How does a small protein grip a surface with both polar and greasy demands? The target is a pyridine nucleotide-disulphide oxidoreductase dimerisation domain-containing protein from Actinomycetota. Its site offers a strand's backbone for hydrogen bonding, isoleucines that need cover, and scattered charges that are costly to bury unpaired.

Target sequence: MLVSTHYYSDVAYGWALEDTTSFCKLLADRSTRTLVGAHIIGPHASSLIQQLIQGIRYDRTIDEMATGQYYIHPALGEVIENALLGFGAA

The starting binder, of 87 residues: PSPEERLAELANEPSLEAAREAARAIKRYIREGLLPVPEGMEVQVVYKVRGPDGKRLPEPVQVDLTDDADEPVAANGEPLSNYRLLQ

Folding the sequences together gives this model.
């Protein structure tokens, strides 16, 4: 199992909020590179996790979710992008 | 440990139990005035699962993080033990 964690404070929007504790933690299957779990703790977690639910529902790989869409900058959605990129390339 | 240190410890744990403890700790810290209160703090956990027949369910299961029961439940009220988490 692959694990990737990214803090809100590590993206521009979260840094500007001065949020030092909120994070996104993603769990992926090493062989299929699909998500098997997601933990989001922080403001707007319910809105942020929704895109991951869609990715899980349609069997998107972590690579497709990370690079197959545009992420608005600056925004908290970049926490999701960076957590997905944090798994590294296949 | 400080509230920030405790939450960081729980963030490094991949387990469901760590997520449940983080939800409880956040509620306790806010109630006790030990964290700056971030507006709209939430905890959300979802898992990809197999149903009782062993087939993958297309939708993930959302975990209910609002109670302190020993056995974790899904947001629909079913015990998480009714599902098999994918690894």
């Amino acid at each position: 199992m692959l694990v990737s964690t990214h803090y809100y404070s590590d993206v521009a929007y979260g840094w500007a909020l001065e949020d030092t504790t909120s994070f996104c933690k993603l769990l992926a299957d090493r062989s299929t590179r699909t998500l098997v779990g997601a933990h989001i703790i922080g403001p707007h977690a319910s809105s942020l996790i929704q895109q991951l639910i869609q990715g899980i529902r349609y069997d998107r790989t972590i690579d497709e979710m990370a690079t197959g869409q545009y992420y608005i900058h600056p925004a908290l959605g970049e926490v999701i992008e960076n957590a997905l990129l944090g798994f590294g390339a296949a | 440990p400080s509230p920030e240190e405790r939450l960081a410890e729980l963030a490094n744990e991949p387990s469901l139990e760590a997520a449940r403890e983080a939800a409880r700790a956040i509620k306790r810290y806010i109630r006790e005035g030990l964290l700056p209160v971030p507006e709209g703090m939430e905890v959300q956990v979802v898992y990809k699962v197999r149903g009782p027949d062993g087939k993958r369910l297309p939708e993930p299961v959302q975990v209910d993080l609002t109670d302190d029961a020993d056995e974790p439940v899904a947001a629909n009220g079913e015990p998480l033990s009714n599902y098999r988490l994918l690894q």

All structures and binding effects here are computed, and however plausible, none has been measured. Each variant is compared with the parent, the best design so far.

Problem: Binder Met41 rests on target Gly42 and Pro43, while Tyr47 lies over target Gly37 and His39, hydrogen-bonding to the histidine. What do M41F and Y47L do?

Solution: The pair is predicted to weaken binding. Phe41 covers target Ile41 and Gly42, but Leu47 only grazes the strand. Losing tyrosine's reach and hydroxyl is a plausible cost.

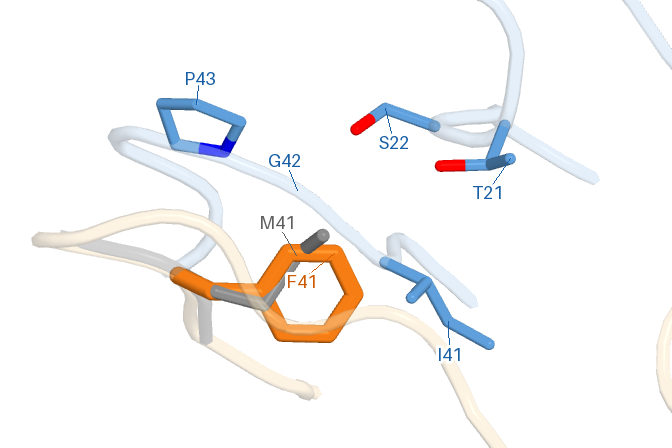
M41F near target Ile41, Gly42 and Pro43, with the old side chain gray, the new one orange and target residues blue. Each close-up shows one of several predicted models, with close polar atoms joined by dashes; only those that persist from model to model count as bonds in the text.

Problem: Binder Leu10 makes a backbone hydrogen bond to target Lys25, and Met41 meets target Gly42 and Pro43. How do L10E and M41Q fare?

Solution: They are predicted to be harmful. Gln41 keeps methionine's partners, but Glu10 has no lasting contact, and binder Leu7 and Ala11 lose theirs. A charge here may unsettle the first helix.

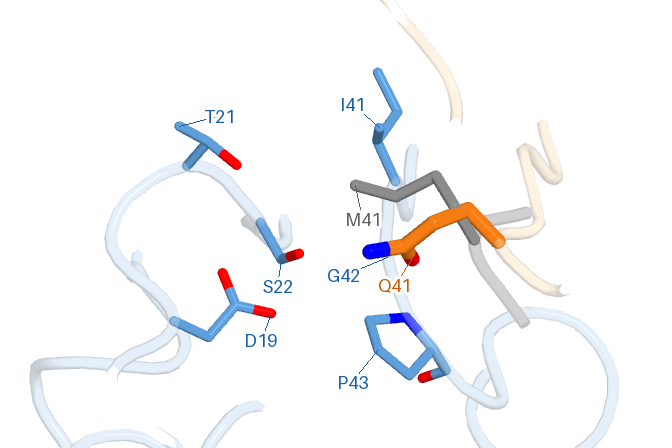
M41Q with target Thr21, Ile41, Gly42 and Pro43.

Problem: Binder Ala19 sits against target His39, and Leu86 against target Val36. What follows from A19L and L86V?

Solution: Predicted binding weakens. Leu19 loses the histidine, Val86 scarcely reaches the valine, and the first helix rearranges its contacts. One side chain may be too large and the other too short.

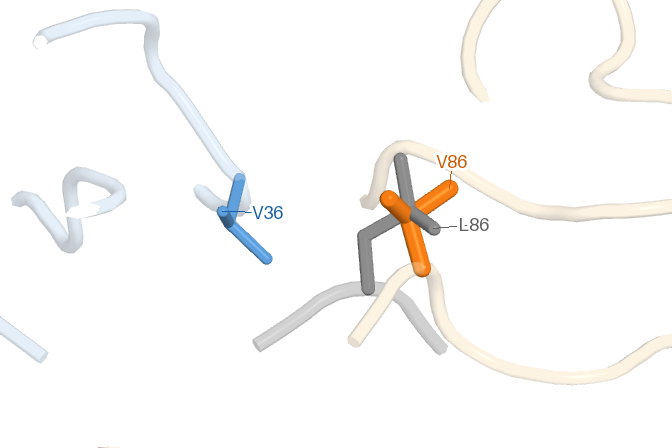
L86V beside target Val36.

Problem: Binder Leu16 brushes target His39, and Leu86 leans on target Val36. What about L16K with L86Y?

Solution: This variant is predicted to bind more weakly. Tyr86 spreads over target Met1, Leu27 and Val36, while Lys16 only skims Met1. Binder Leu7 and Ala11 each lose a contact, which perhaps outweighs the added coverage.

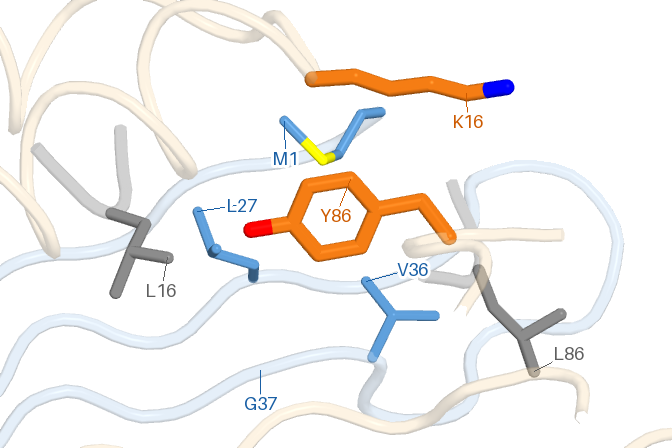
L86Y and L16K among target Met1, Leu27 and Val36.

Problem: Binder Val46 covers target Ile49 and Ile53. Lys48 touches target Val36 and Ile56 and pairs with Asp59, which binder Arg56 barely reaches. What do V46L, K48L and R56N bring?

Solution: Together they are predicted to be harmful. Both leucines keep their backbone bonds to the target strand, and Asn56 grazes target Thr34. Leu48 adds target Leu35 but gives up the salt bridge, a likely cost.

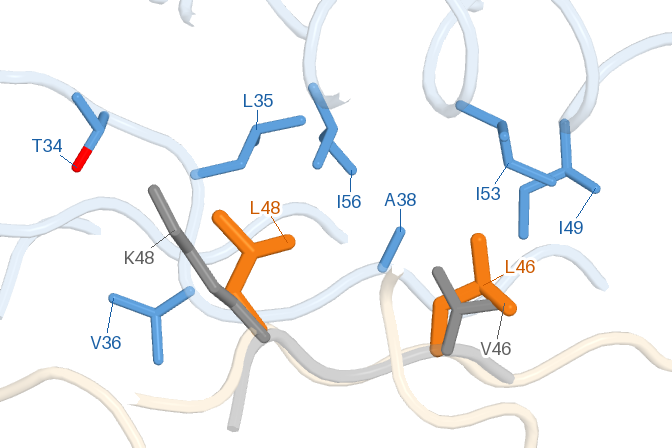
V46L and K48L with target Leu35, Val36, Ile49, Ile53 and Ile56.

Problem: Binder Ala11 touches target Phe23 and bonds through its backbone to Lys25. Pro14 meets target Val3, and Val43 meets target Ile41. How does the binder take A11L, P14L and V43Y?

Solution: The edits are predicted to weaken binding, and the pose shifts. Tyr43 adds a hydrogen bond to target His39, Leu11 moves to target Leu27, and Leu14 loses contact. All three backbone bonds to target Lys25 vanish, suggesting that the added bulk displaces the binder.

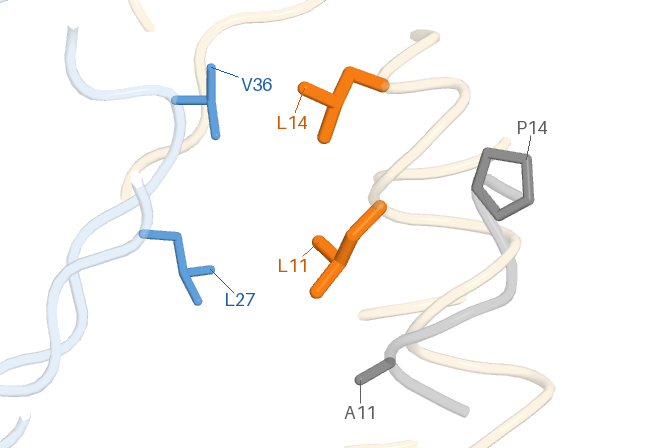
A11L and P14L near target Leu27 and Val36, with the old binder laid onto the new pose.

Problem: Binder Gln44 pairs its backbone with target Ile40 and touches Ala45, Ser46 and Ile49, while Val45 rests on target His39. What comes of Q44V and V45E?

Solution: The predicted effect is harmful. Both positions keep their partners, so local contacts do not explain it, though binder Leu7 and Ala11 lose their hold.

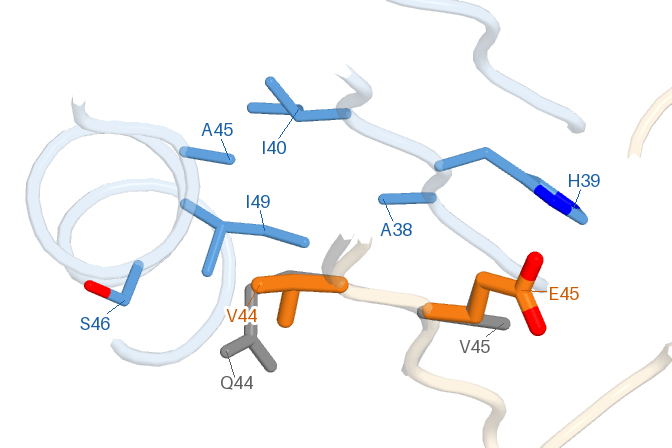
Q44V and V45E with target His39, Ile40, Ser46 and Ile49.

Problem: Binder Val43 contacts target Ile41, and Tyr47 contacts target Gly37 and His39. What happens with V43T and Y47L?

Solution: Binding is predicted to weaken. Thr43 still meets the isoleucine, but Leu47 loses the histidine. The missing tyrosine is again a suspect, as is a hydroxyl placed against a greasy partner.

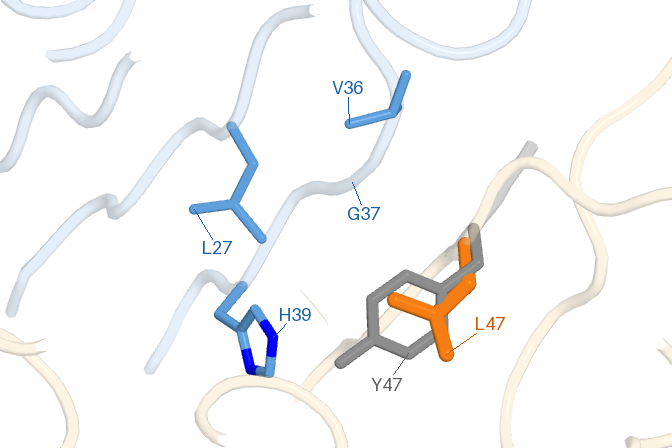
Y47L with target Val36, Gly37 and His39.

Problem: Binder Glu13 bonds to target Lys25 through its backbone, and Ala19 touches target His39. What do E13A and A19S do?

Solution: They are predicted to be helpful, and this variant becomes the parent. Both contacts persist, while binder Leu7 and Leu10 gain target Phe23, and Leu10 also reaches His39. The first helix seems better seated, though neither edit can be credited alone. The bond at position 13 needs no glutamate side chain.

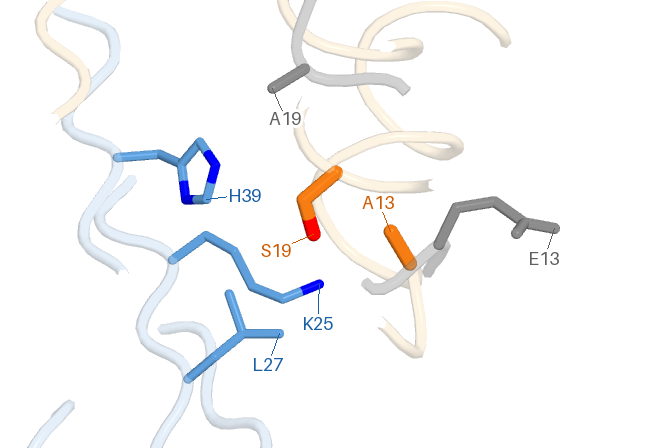
A19S and E13A near target Lys25 and His39, with the old binder laid onto the new pose.

Problem: Binder Pro14 now grazes target Met1, Val3 and Leu27, and Ser15 grazes Leu27. How do P14D and S15Y fare?

Solution: This pair is predicted to be harmful. Neither new residue holds a contact, and binder Leu7 and Leu10 lose packing. Proline's rigidity may help position the neighbouring helix.

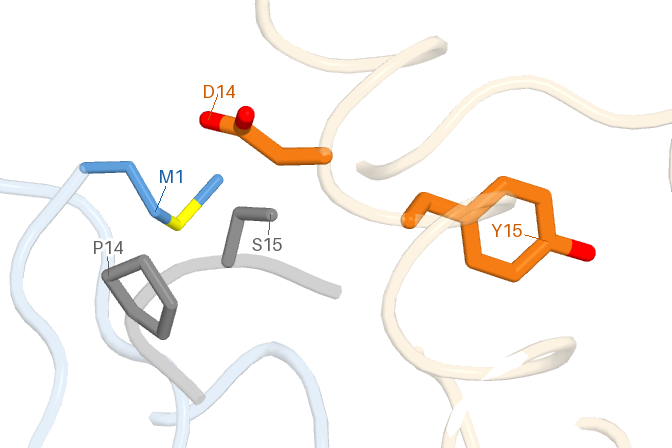
S15Y and P14D near target Met1, with the old binder laid onto the new pose.

Problem: Binder Glu21 and Arg24 have no lasting target contact, and Val43 rests on target Ile41. What follows from E21R, R24Q and V43I?

Solution: The three are predicted to strengthen binding and are carried forward. Arg21 and Gln24 stay off the target, and Ile43 keeps the same partner. Its extra carbon may improve the fit while still favoring a strand, but the contacts do not settle the cause.

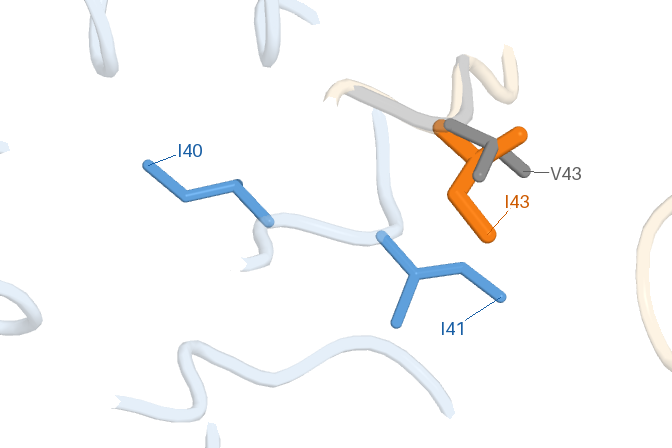
V43I beside target Ile40 and Ile41.

Problem: Binder Ser15 lightly touches target Leu27, and Glu39 lightly touches target Pro43. What about S15D with E39F?

Solution: Weaker binding is predicted. Asp15 skims target Met1, Val3 and Leu27, and Phe39 finds no steady partner. The contacts explain little, though a charge near greasy residues and an uncovered ring could both cost something.

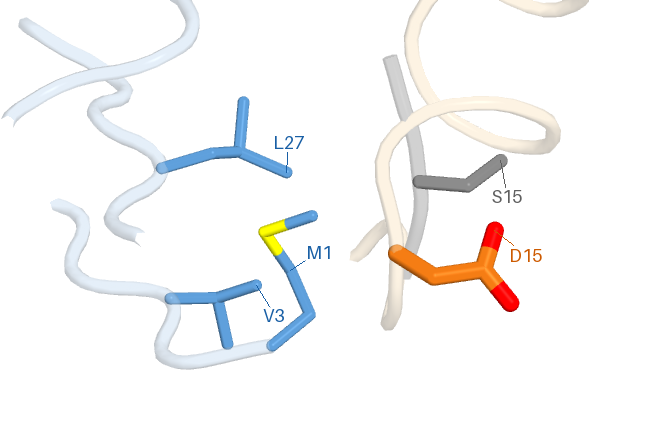
S15D with target Met1, Val3 and Leu27.

Problem: Binder Ser19 and Tyr47 both touch target His39, the tyrosine also hydrogen-bonding to it. What do S19D and Y47V bring?

Solution: They are predicted to weaken binding sharply. Asp19 gains a salt bridge to target Lys25 and a hydrogen bond to His39, but Val47 barely reaches the target. The new bonds probably cannot repay both the lost ring and the water stripped from aspartate.

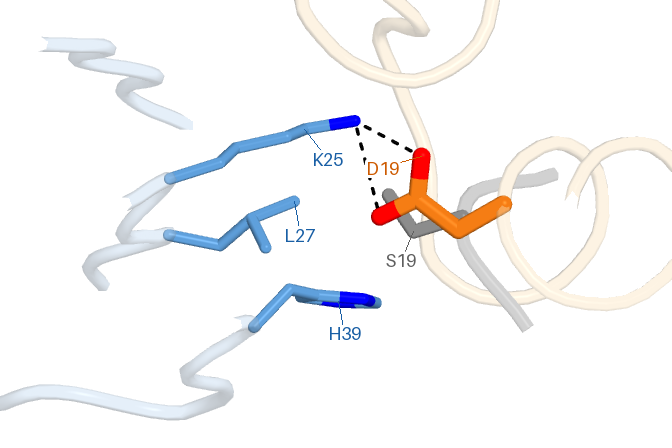
S19D with target Lys25, Leu27 and His39.

Problem: Binder Leu10 covers target Phe23 and His39 and keeps its backbone bond to Lys25, while Pro58 rests on target Arg57. What comes of L10E and P58D?

Solution: The variant is predicted to be very harmful. Glu10 forms a salt bridge with target Lys25 and a hydrogen bond with His39, and Asp58 pairs with target Arg57. Yet binder Leu7, Ala11 and Pro60 each lose a contact. Ion pairs seem a poor trade for nonpolar packing here.

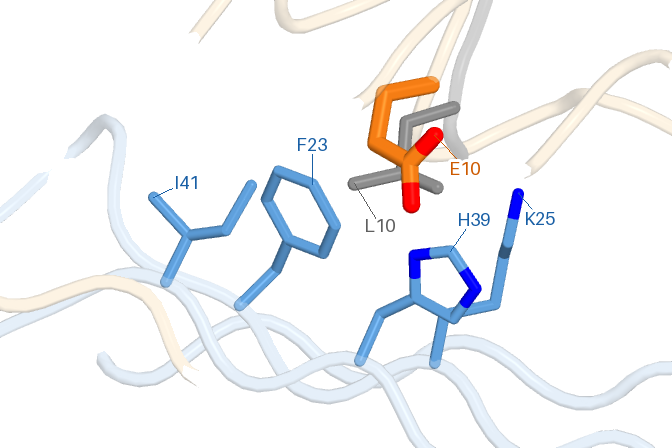
L10E among target Phe23, Lys25, His39 and Ile41.

Problem: Binder Ser19 meets target His39, Gln44 meets target Ala45, Ser46 and Ile49, and Pro58 meets target Arg57. How do S19L, Q44T and P58E fare?

Solution: Predicted binding weakens greatly. Glu58 gains a salt bridge to the arginine, but Thr44 loses target Ser46 and Leu19 hardly touches His39. Binder Leu10 loses all three partners, suggesting that bulk at position 19 crowds the site.

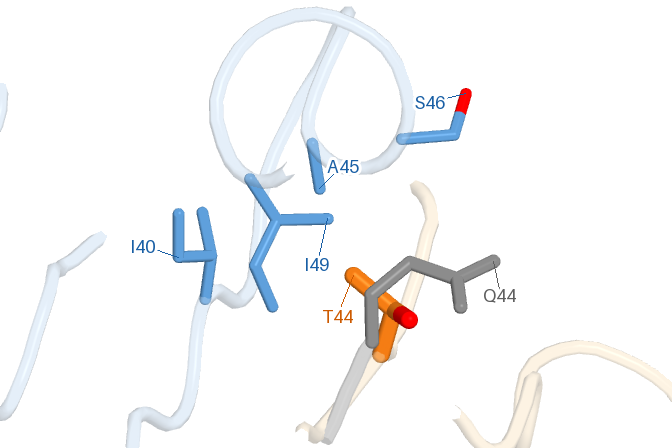
Q44T with target Ile40, Ala45, Ser46 and Ile49.

Problem: Binder Leu16 now lies against target Leu27 and Val36, and Lys27 makes no steady contact. What happens with L16Q and K27A?

Solution: These edits are predicted to be helpful and pass into the parent. Ala27 stays off the target, while Gln16 touches target Met1 and hydrogen-bonds to the backbone of Val36. Binder Ser19, Gln44 and Lys48 also gain hydrogen bonds, though Ala11 loses one. A neutral amide may suit that backbone, but the credit cannot be divided.

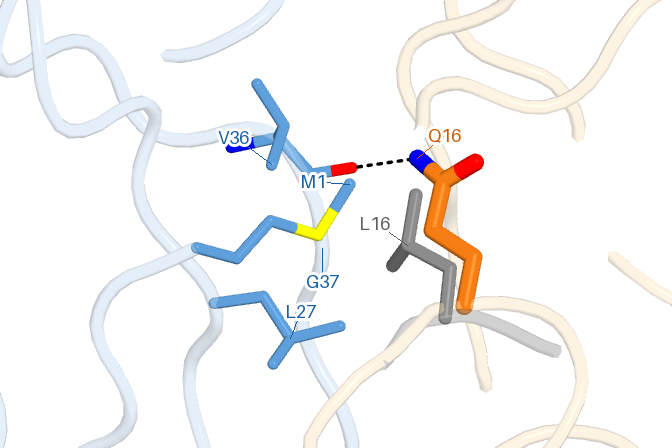
L16Q among target Met1, Leu27, Val36 and Gly37.

Problem: Binder Leu10 covers target Phe23 and His39, and Met41 now spans target Thr21, Ile41 and Gly42. What do L10I and M41N do?

Solution: The predicted harm is large. Ile10 loses the histidine, and Asn41 keeps only the glycine, hydrogen-bonding to its backbone. Both original side chains probably fit their surfaces better.

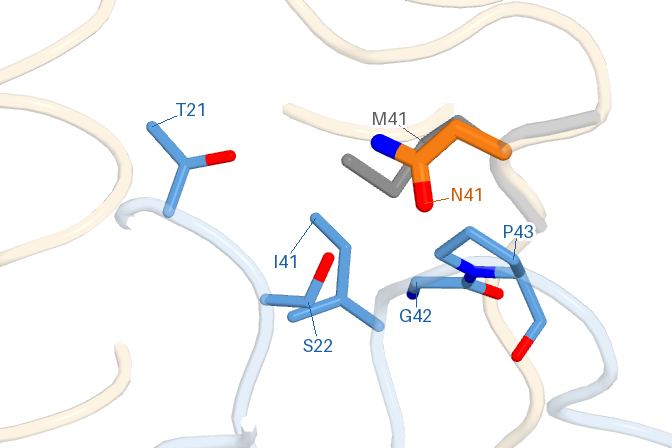
M41N with target Thr21, Ile41 and Gly42.

Problem: Binder Tyr47 lies over target Gly37 and bonds to His39, and Pro58 rests against target Arg57. What follows from Y47V and P58L?

Solution: Binding is predicted to be much weaker. Val47 and Leu58 only brush the target. Every variant lacking this tyrosine or this proline falls behind, which suggests both matter, although neither is ever edited alone.

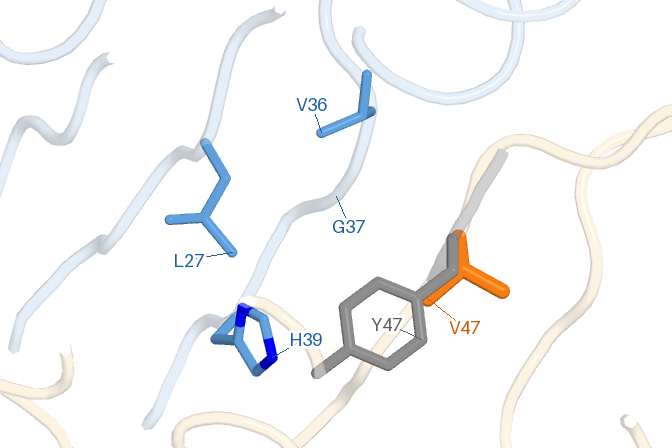
Y47V with target Val36, Gly37 and His39.

The best design carries E13A, L16Q, A19S, E21R, R24Q, K27A and V43I. It is predicted to bind far better than the start, with a confidently modelled interface.

Final sequence: PSPEERLAELANAPSQEASRRAAQAIARYIREGLLPVPEGMEIQVVYKVRGPDGKRLPEPVQVDLTDDADEPVAANGEPLSNYRLLQ

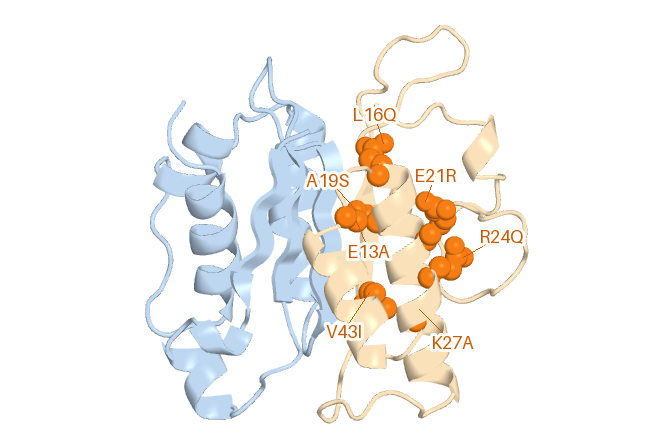
The final complex, with the target pale blue, the binder pale orange and side chains that differ from the start as orange spheres.

What does this target want? The predictions favor a binder whose Glu42, Gln44, Val46 and Lys48 pair backbone to backbone with target Gly42, Ile40, Ala38 and Val36. Nonpolar side chains supply the cover: binder Leu7 and Leu10 on target Phe23, Met41 and Ile43 on target Ile41, Val46 on target Ile49 and Ile53, and Pro58 on target Arg57.

The favored polar contacts come from binder Tyr47 at target His39, a small Ser19 at target Lys25, Gln16 at the target's Val36 backbone, and Lys48 at target Asp59. Since the edits come in groups, these preferences are inferences. The predictions argue against bulk at binder positions 11 and 19, aliphatic replacements for Tyr47, and acids at 10, 19 or 58, even when they form salt bridges.